# Designing a minibinder against a Magnetobacterium transmembrane protein

The target is a transmembrane protein from Magnetobacterium, possibly just one domain of it.

Target sequence: MIKLGDLTLPDDLTLDNDTLTWTGLYATVNRTLDGNLVVFESYVSGRPVTLVAQQDSGWLTYAQVQALLIMAGAINTTYTLIFEDHIHNVRFRNEDSPSVDVTPILSRPNHESNDYFTGKIKLAEV

Starting binder: GSKRYIEIPVPPVGKTILFDADLSKKELKKAFKEARKIFKKKFPDVPNIEQILEYIEFRLLNN

The predicted pose of the binder on its target:
Amino acid sequence: MIKLGDLTLPDDLTLDNDTLTWTGLYATVNRTLDGNLVVFESYVSGRPVTLVAQQDSGWLTYAQVQALLIMAGAINTTYTLIFEDHIHNVRFRNEDSPSVDVTPILSRPNHESNDYFTGKIKLAEV
Amino acid sequence: GSKRYIEIPVPPVGKTILFDADLSKKELKKAFKEARKIFKKKFPDVPNIEQILEYIEFRLLNN
Repeated sequence: MIKLGDLTLPDDLTLDNDTLTWTGLYATVNRTLDGNLVVFESYVSGRPVTLVAQQDSGWLTYAQVQALLIMAGAINTTYTLIFEDHIHNVRFRNEDSPSVDVTPILSRPNHESNDYFTGKIKLAEV
Repeated sequence: GSKRYIEIPVPPVGKTILFDADLSKKELKKAFKEARKIFKKKFPDVPNIEQILEYIEFRLLNN
């Protein structure tokens, strides 16, 4: 089951590589005048949780897209993401605009509630 | 084998639709007309079936 707040999402959504390959570290590297390597590291938070509606998996409906846009527009708001057997506290990643980055499978002048979309839902752990 | 297919995933029904990649556009249009009939019989309750079928046709003819 995949659920964001009270919104049920398609069970065949996937996670992007930015979620799967997150190390949680930030590092800078400097060289001394003697040529020695100095590495400074610290832990960072804000793991990206990017949900993907691919061409072959996880198509969203327009009704779901509209609900996501309303949720993404709520200032300083966090949501509970249930992704299968995992629970995350997340916010929409509006700094990576657009956080609801979707495209219809067919272009139309007007969309109906059951029109299908692909794309990304950009979230981050809090 | 050597057989090539046009594969069109359709997530709302959990299936991938296959067409012979060696068919001409005329033959693909004919194959789609038959596939349309079968799809409507098999998945009569899928939301927005007409958009799904329009998408399948678009993928076949812009292959």

All structures and binding outcomes here come from computed predictions, not measurements.

Trial 1. Does N48G turn the starting design into a better or a worse predicted binder? Prediction: A better binder. In a binder loop, N48 hydrogen-bonds to the target's D115 and to the backbone of its N114, whereas glycine only grazes target N114 and Y116. Lost contacts do not explain a gain, but glycine may allow a backbone shape that suits this loop. N48G is carried forward in the running best.

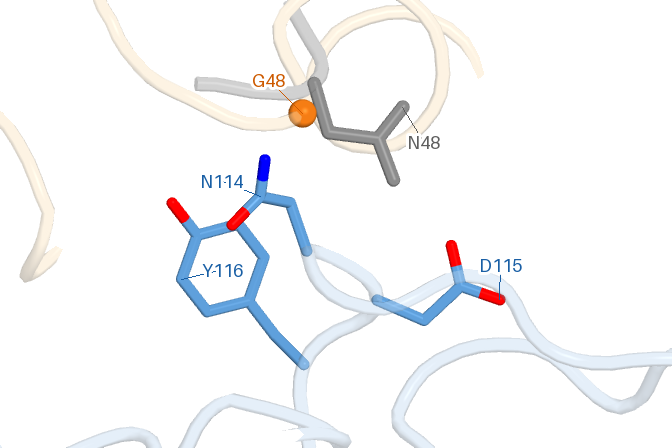
N48G is shown near target N114, D115 and Y116, with the old side chain gray, the new residue orange and the target's residues blue. Dashes in these pictures mark polar contacts in a single prediction; a bond that most other predictions lack is treated as absent in the text.

Trial 2. True or false: L18Y, E34K, F58Y and L60A together would cost the binder some predicted binding. Prediction: False; binding is retained at about the same level. Position 58, in the binder's second helix, rests against target L106 with either aromatic ring. Binder positions 18 (second strand), 34 (first helix) and 60 (second helix) make no lasting target contact before or after. The set is not kept.

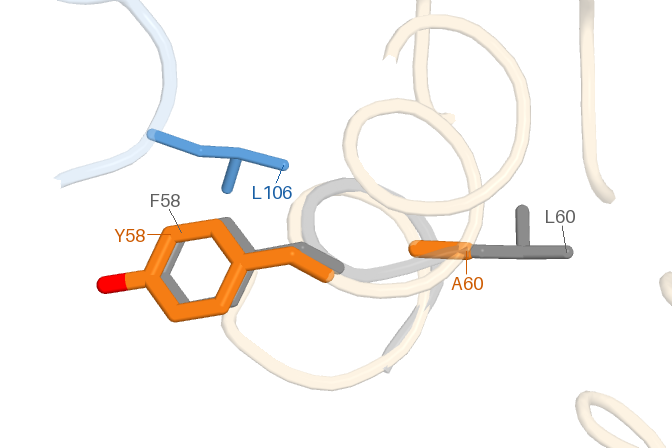
F58Y and L60A are shown with target L106.

Trial 3. Does F58Y alone give better predicted affinity than the running best has? Prediction: No, about equal affinity. Tyrosine preserves the ring that lies against target L106, and its added hydroxyl picks up no new target partner. The running best keeps F58.

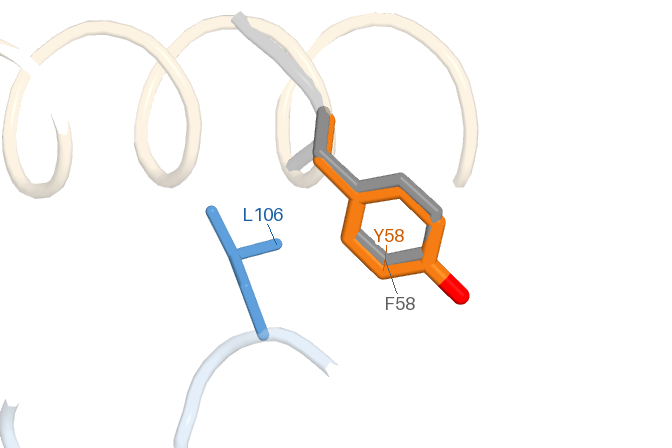
F58Y is shown beside target L106.

Trial 4. True or false: relative to the running best, Q51R would favor predicted binding. Prediction: False; binding is largely unaffected. From the binder's second helix, Q51 touches target I105 and D115 and hydrogen-bonds to the backbone of target Y116. Arginine trades that bond and the I105 contact for salt bridges to target E112 and D115, but lies against the target's similarly charged R108. Binder Y55 also loses touch with target L106. Gains and losses may cancel, and the mutation is set aside.

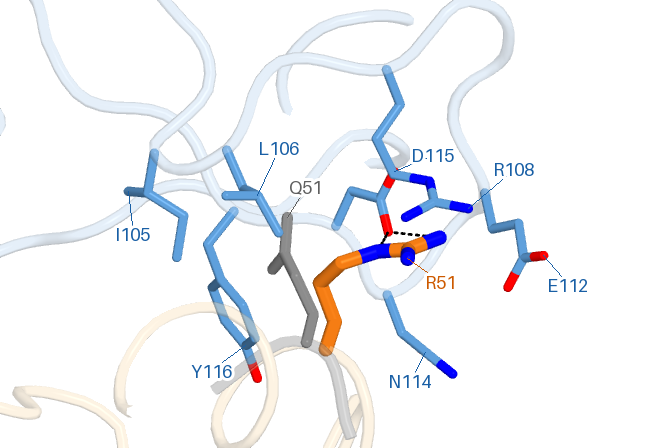
Q51R is shown among target I105, L106, R108, E112, D115 and Y116.

Trial 5. Would you expect L28R to make a better or a worse binder? Prediction: A better binder. Position 28, in the binder's first helix, has no stable target contact as leucine or arginine, so the contacts offer no explanation. An effect on the binder's own fold or overall charge is possible. L28R joins N48G in the running best.

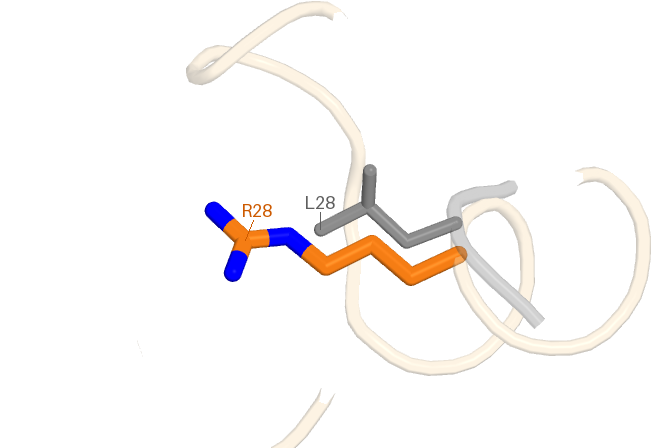
L28R is shown with no target residue near enough to draw.

Trial 6. True or false: G48A would cost the binder some of its modelled binding. Prediction: True, and the loss is large. Alanine presses on target N114 and Y116, which glycine only brushes. Elsewhere, binder Q51 gains contact with target R108, while binder F58 loses target L106. Since both alanine and asparagine trail glycine, this loop may need glycine's small size or backbone freedom. G48 stays.

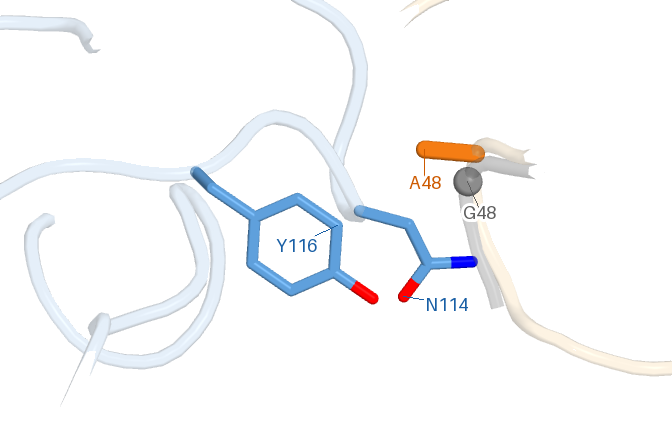
G48A is shown beside target N114 and Y116.

Trial 7. Do S2G, L18R, R28L and G48N give better predicted affinity than the running best has? Prediction: No, poorer affinity. Binder N48 recovers its hydrogen bonds to target N114 and D115, while binder positions 2 (a loop), 18 and 28 remain without steady target contact. The set undoes both earlier gains, which probably explains the decline, though the shares of S2G and L18R are unknown. None is kept.

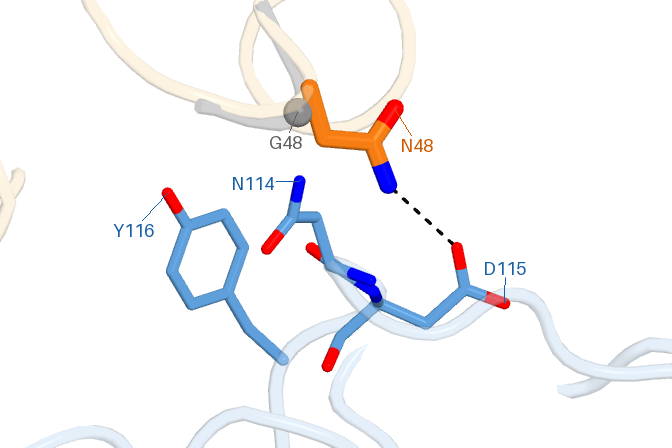
G48N is shown with target N114, D115 and Y116.

Trial 8. True or false: relative to the running best, P9R, P11H, Q51R and Y55K would favor predicted binding. Prediction: False; they strongly disfavor it. Beforehand, binder P9 (first strand) touches target D56, and binder P11 (a loop) sits against target D56, S57 and W59. Binder Y55 (second helix) lies on target W59, I105 and L106 and hydrogen-bonds to target Q55. The variant cannot be placed reliably, so its contacts are unknown. Losing the prolines and tyrosine is a likelier cause than Q51R, which is tolerated alone. The set is dropped.

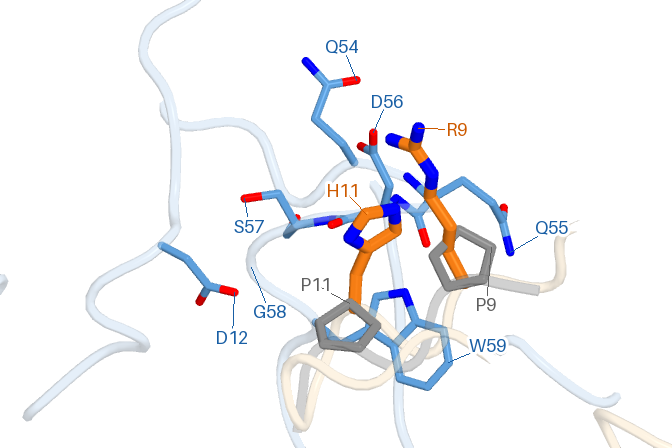
P11H and P9R are laid onto the earlier design's pose, near target D56, S57 and W59.

Trial 9. With R28 now in the binder, does Q51R make it a better or a worse predicted binder? Prediction: Neither; it stays comparable. Arginine again exchanges the hydrogen bond to target Y116 for salt bridges to target E112 and D115, close to the target's positive R108. This time binder Y55 keeps its contact with target L106, suggesting that the exchange itself is roughly even. Q51 stays.

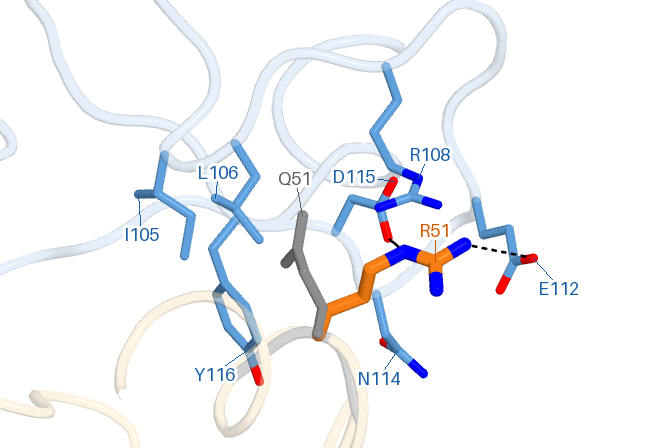
Q51R is shown with target R108, E112, D115 and Y116.

Trial 10. True or false: Q51L would cost the binder some predicted binding. Prediction: True, much binding is lost. Leucine touches target I105, L106, R108 and D115, but its side chain cannot hydrogen-bond to the backbone of target Y116. Arginine also gives up that bond, yet supplies salt bridges instead. The likely lesson is that this partly charged patch needs a polar partner, and extra nonpolar contact is no substitute. Q51L is dropped.

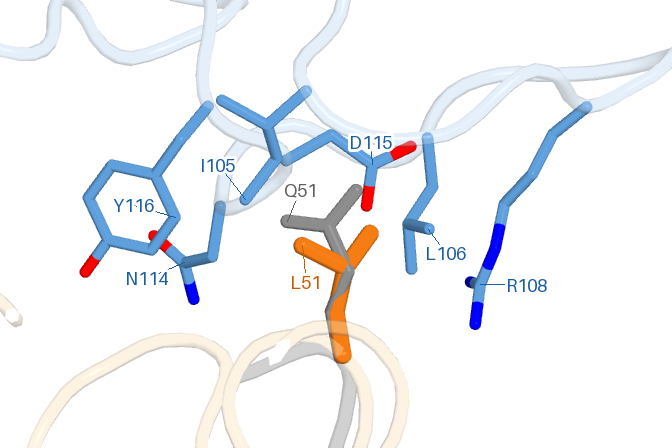
Q51L is shown among target I105, L106, R108, D115 and Y116.

Trial 11. Do E34K, F43H, Q51R and F58Y give better predicted affinity than the running best has? Prediction: Yes, better affinity. Binder R51 replaces glutamine's hydrogen bond with salt bridges to target E112 and D115, and binder Y58 maintains the contact with target L106. Binder positions 34 and 43 (a loop) have no lasting target contact in either form. Q51R and F58Y each change little alone, and neither E34K nor F43H is isolated, so the credit belongs to the combination. All four are carried forward.

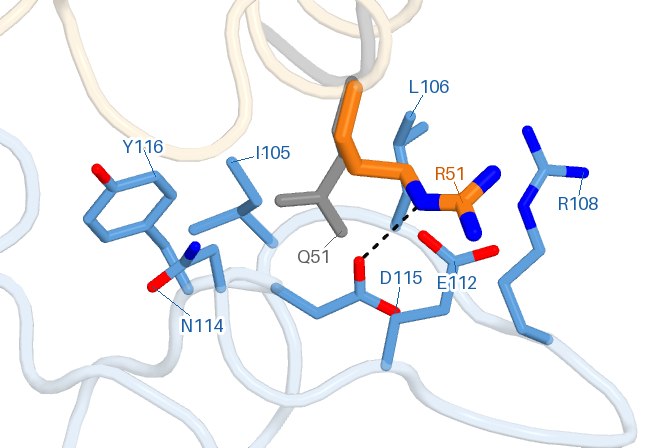
Q51R is shown near target I105, R108, E112, D115 and Y116.

Trial 12. True or false: relative to the running best, P9N, P47K, R51K and E54R would favor modelled binding. Prediction: False; they heavily disfavor it. In the running best, the binder's loop residue P47 touches target N114 and makes a backbone hydrogen bond to target Y116. Binder E54, in the second helix, forms a salt bridge with target R108. No dependable arrangement emerges for the variant. Reversing the charge opposite R108 could hurt, as could losing the prolines or shortening R51, but these effects cannot be separated. The set is dropped.

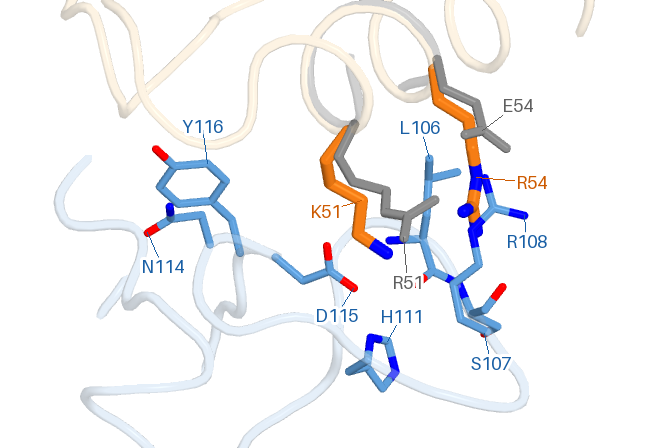
R51K and E54R are laid onto the earlier design's pose, near target L106, R108 and D115.

Trial 13. Would you expect Y55S to make a better or a worse binder? Prediction: A far worse binder. The binder's tyrosine spans target W59, I105 and L106 while hydrogen-bonding to target Q55. With serine, the binder's placement becomes uncertain. Serine also carries a hydroxyl, but presumably lacks both the reach for that bond and the bulk to cover the hydrophobic patch. Y55 stays.

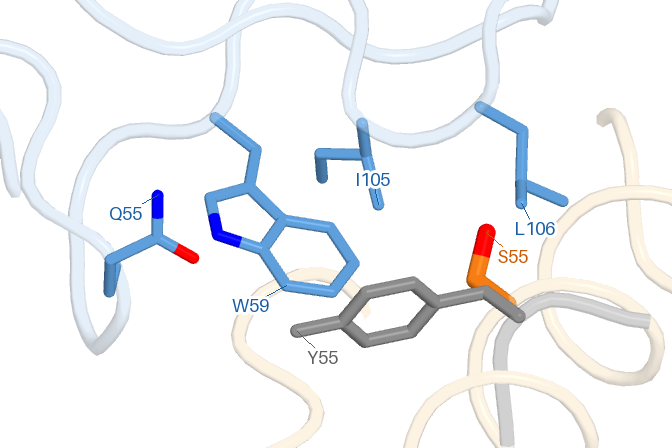
Y55S is shown with target Q55, W59, I105 and L106.

Trial 14. True or false: P11L would cost the binder some predicted binding. Prediction: True, a great deal is lost. Proline nestles against target D56, S57 and W59, whereas the leucine variant yields no trustworthy complex. Being nonpolar is apparently not enough. Proline's compact ring may fit this surface while also holding the binder's loop in shape. P11 stays.

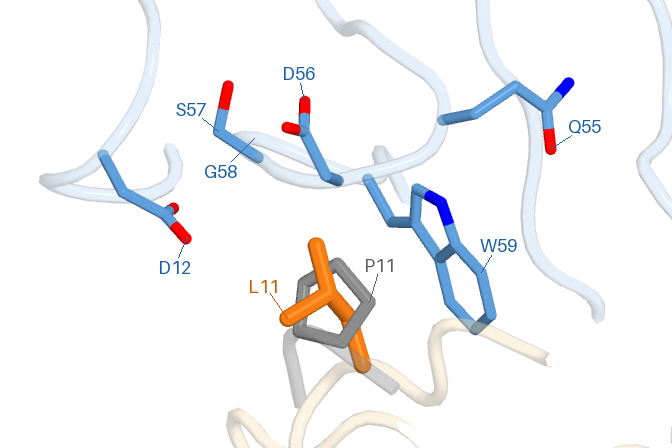
P11L is shown beside target D56, S57, G58 and W59.

Trial 15. Do P12Y, P47D, R51K and E54D give better predicted affinity than the running best has? Prediction: No, far poorer affinity. Before the change, the binder's loop residue P12 rests on target W59 and Y116, binder P47 meets target N114 and Y116, and binder R51 and E54 supply the salt bridges. The new contacts cannot be read with confidence. Both charges are preserved, so shorter reach or the loss of the prolines may be responsible, though no mutation is isolated. None is kept.

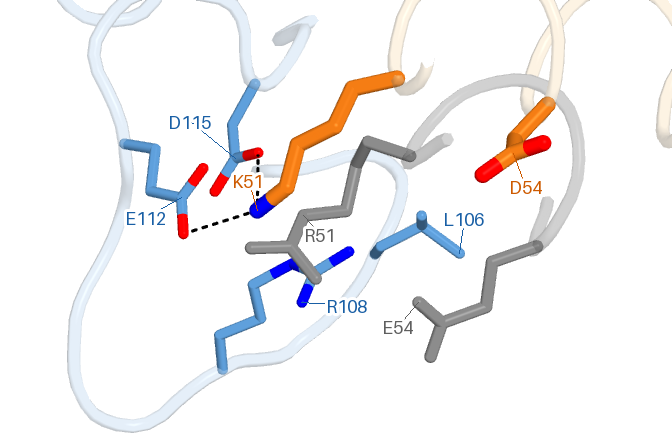
R51K and E54D are shown with target L106, R108, E112 and D115.

Trial 16. True or false: relative to the running best, P11Y would favor predicted binding. Prediction: False; it strongly disfavors binding. Proline's fit against target D56, S57 and W59 gives way to an uncertain placement. An aromatic ring can in principle stack on tryptophan, yet tyrosine, like leucine, falls far short here. This supports the inference that proline's shape and rigidity matter. The mutation is dropped.

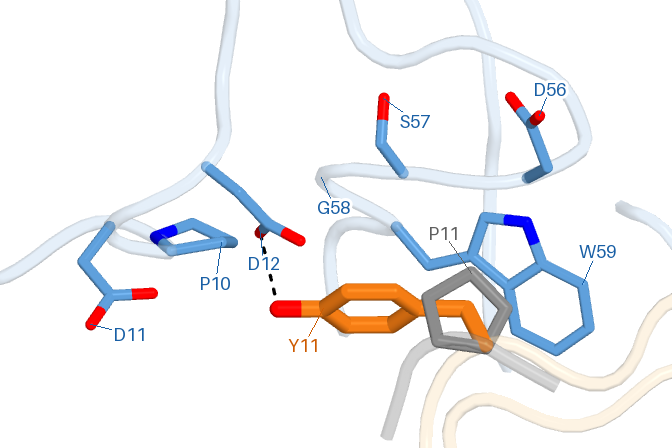
P11Y is shown near target D12, D56, S57 and W59.

Trial 17. Does E54K turn the running best into a better or a worse predicted binder? Prediction: A far worse binder. Glutamate and lysine both touch target L106, but only glutamate forms the salt bridge with target R108. Because the L106 contact survives, the loss most likely comes from replacing a complementary charge with a like one. E54 stays.

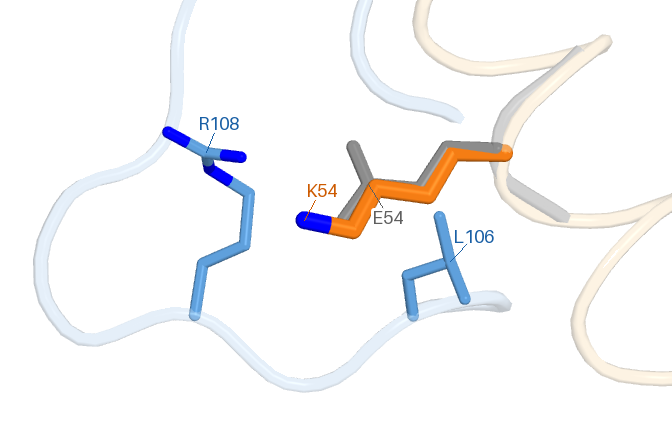
E54K is shown beside target L106 and R108.

Trial 18. True or false: V10I, P11K, G48K and R51H would cost the binder some modelled binding. Prediction: True, and the loss is large. Binder V10, in the first strand, only skims target W59 beforehand, and the variant has no reliable position on the target. The set removes P11 and G48, both sensitive to single mutations, and swaps the salt-bridging R51 for a shorter, mostly neutral histidine. Any of these could contribute, and none is kept.

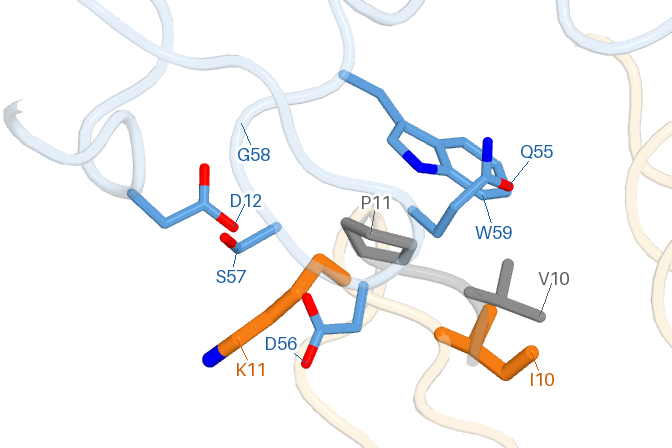
P11K and V10I are shown with target D56, S57, G58 and W59.

The overall best is the design from trial 11, carrying L28R, E34K, F43H, N48G, Q51R and F58Y. It is predicted to bind far better than the starting design, and its interface is modelled with confidence.

Final binder: GSKRYIEIPVPPVGKTILFDADLSKKERKKAFKKARKIFKKKHPDVPGIERILEYIEYRLLNN

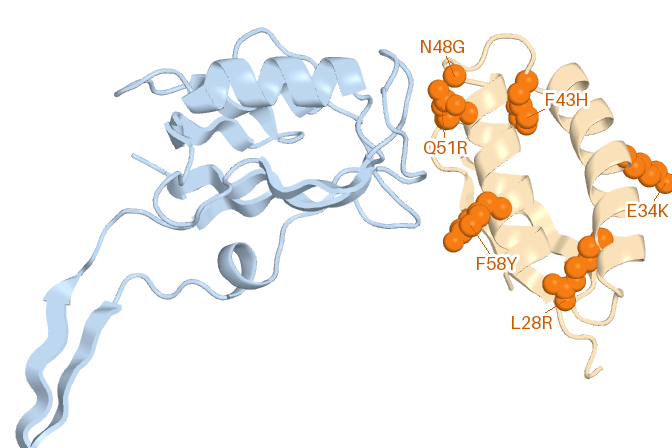
The whole final complex is shown with the target pale blue, the binder pale orange and the side chains that differ from the start as orange spheres.

Against these target loops, the predictions favor a binder that combines compact prolines, a tyrosine and matched charges. Single mutations make the clearest case for three binder residues: P11 against target D56, S57 and W59; Y55 across target W59, I105 and L106, with a hydrogen bond to target Q55; and acidic E54 opposite target R108. Binder P9, P12, P47 and I52 extend the contact over target D56, W59, N114 and Y116, although none is tested alone.

The predictions also favor glycine at binder position 48, even over a residue that makes more hydrogen bonds. Binder position 51 accepts glutamine or arginine, both able to make polar bonds, and position 58 accepts phenylalanine or tyrosine against target L106. Outside the contact surface, the binder's R28 helps for unclear reasons, while K34 and H43 are supported only together with R51 and Y58. The changes to avoid, by these predictions, are a larger side chain at binder position 11, even a small one at 48, leucine at 51, a positive charge at 54 and loss of the aromatic ring at 55.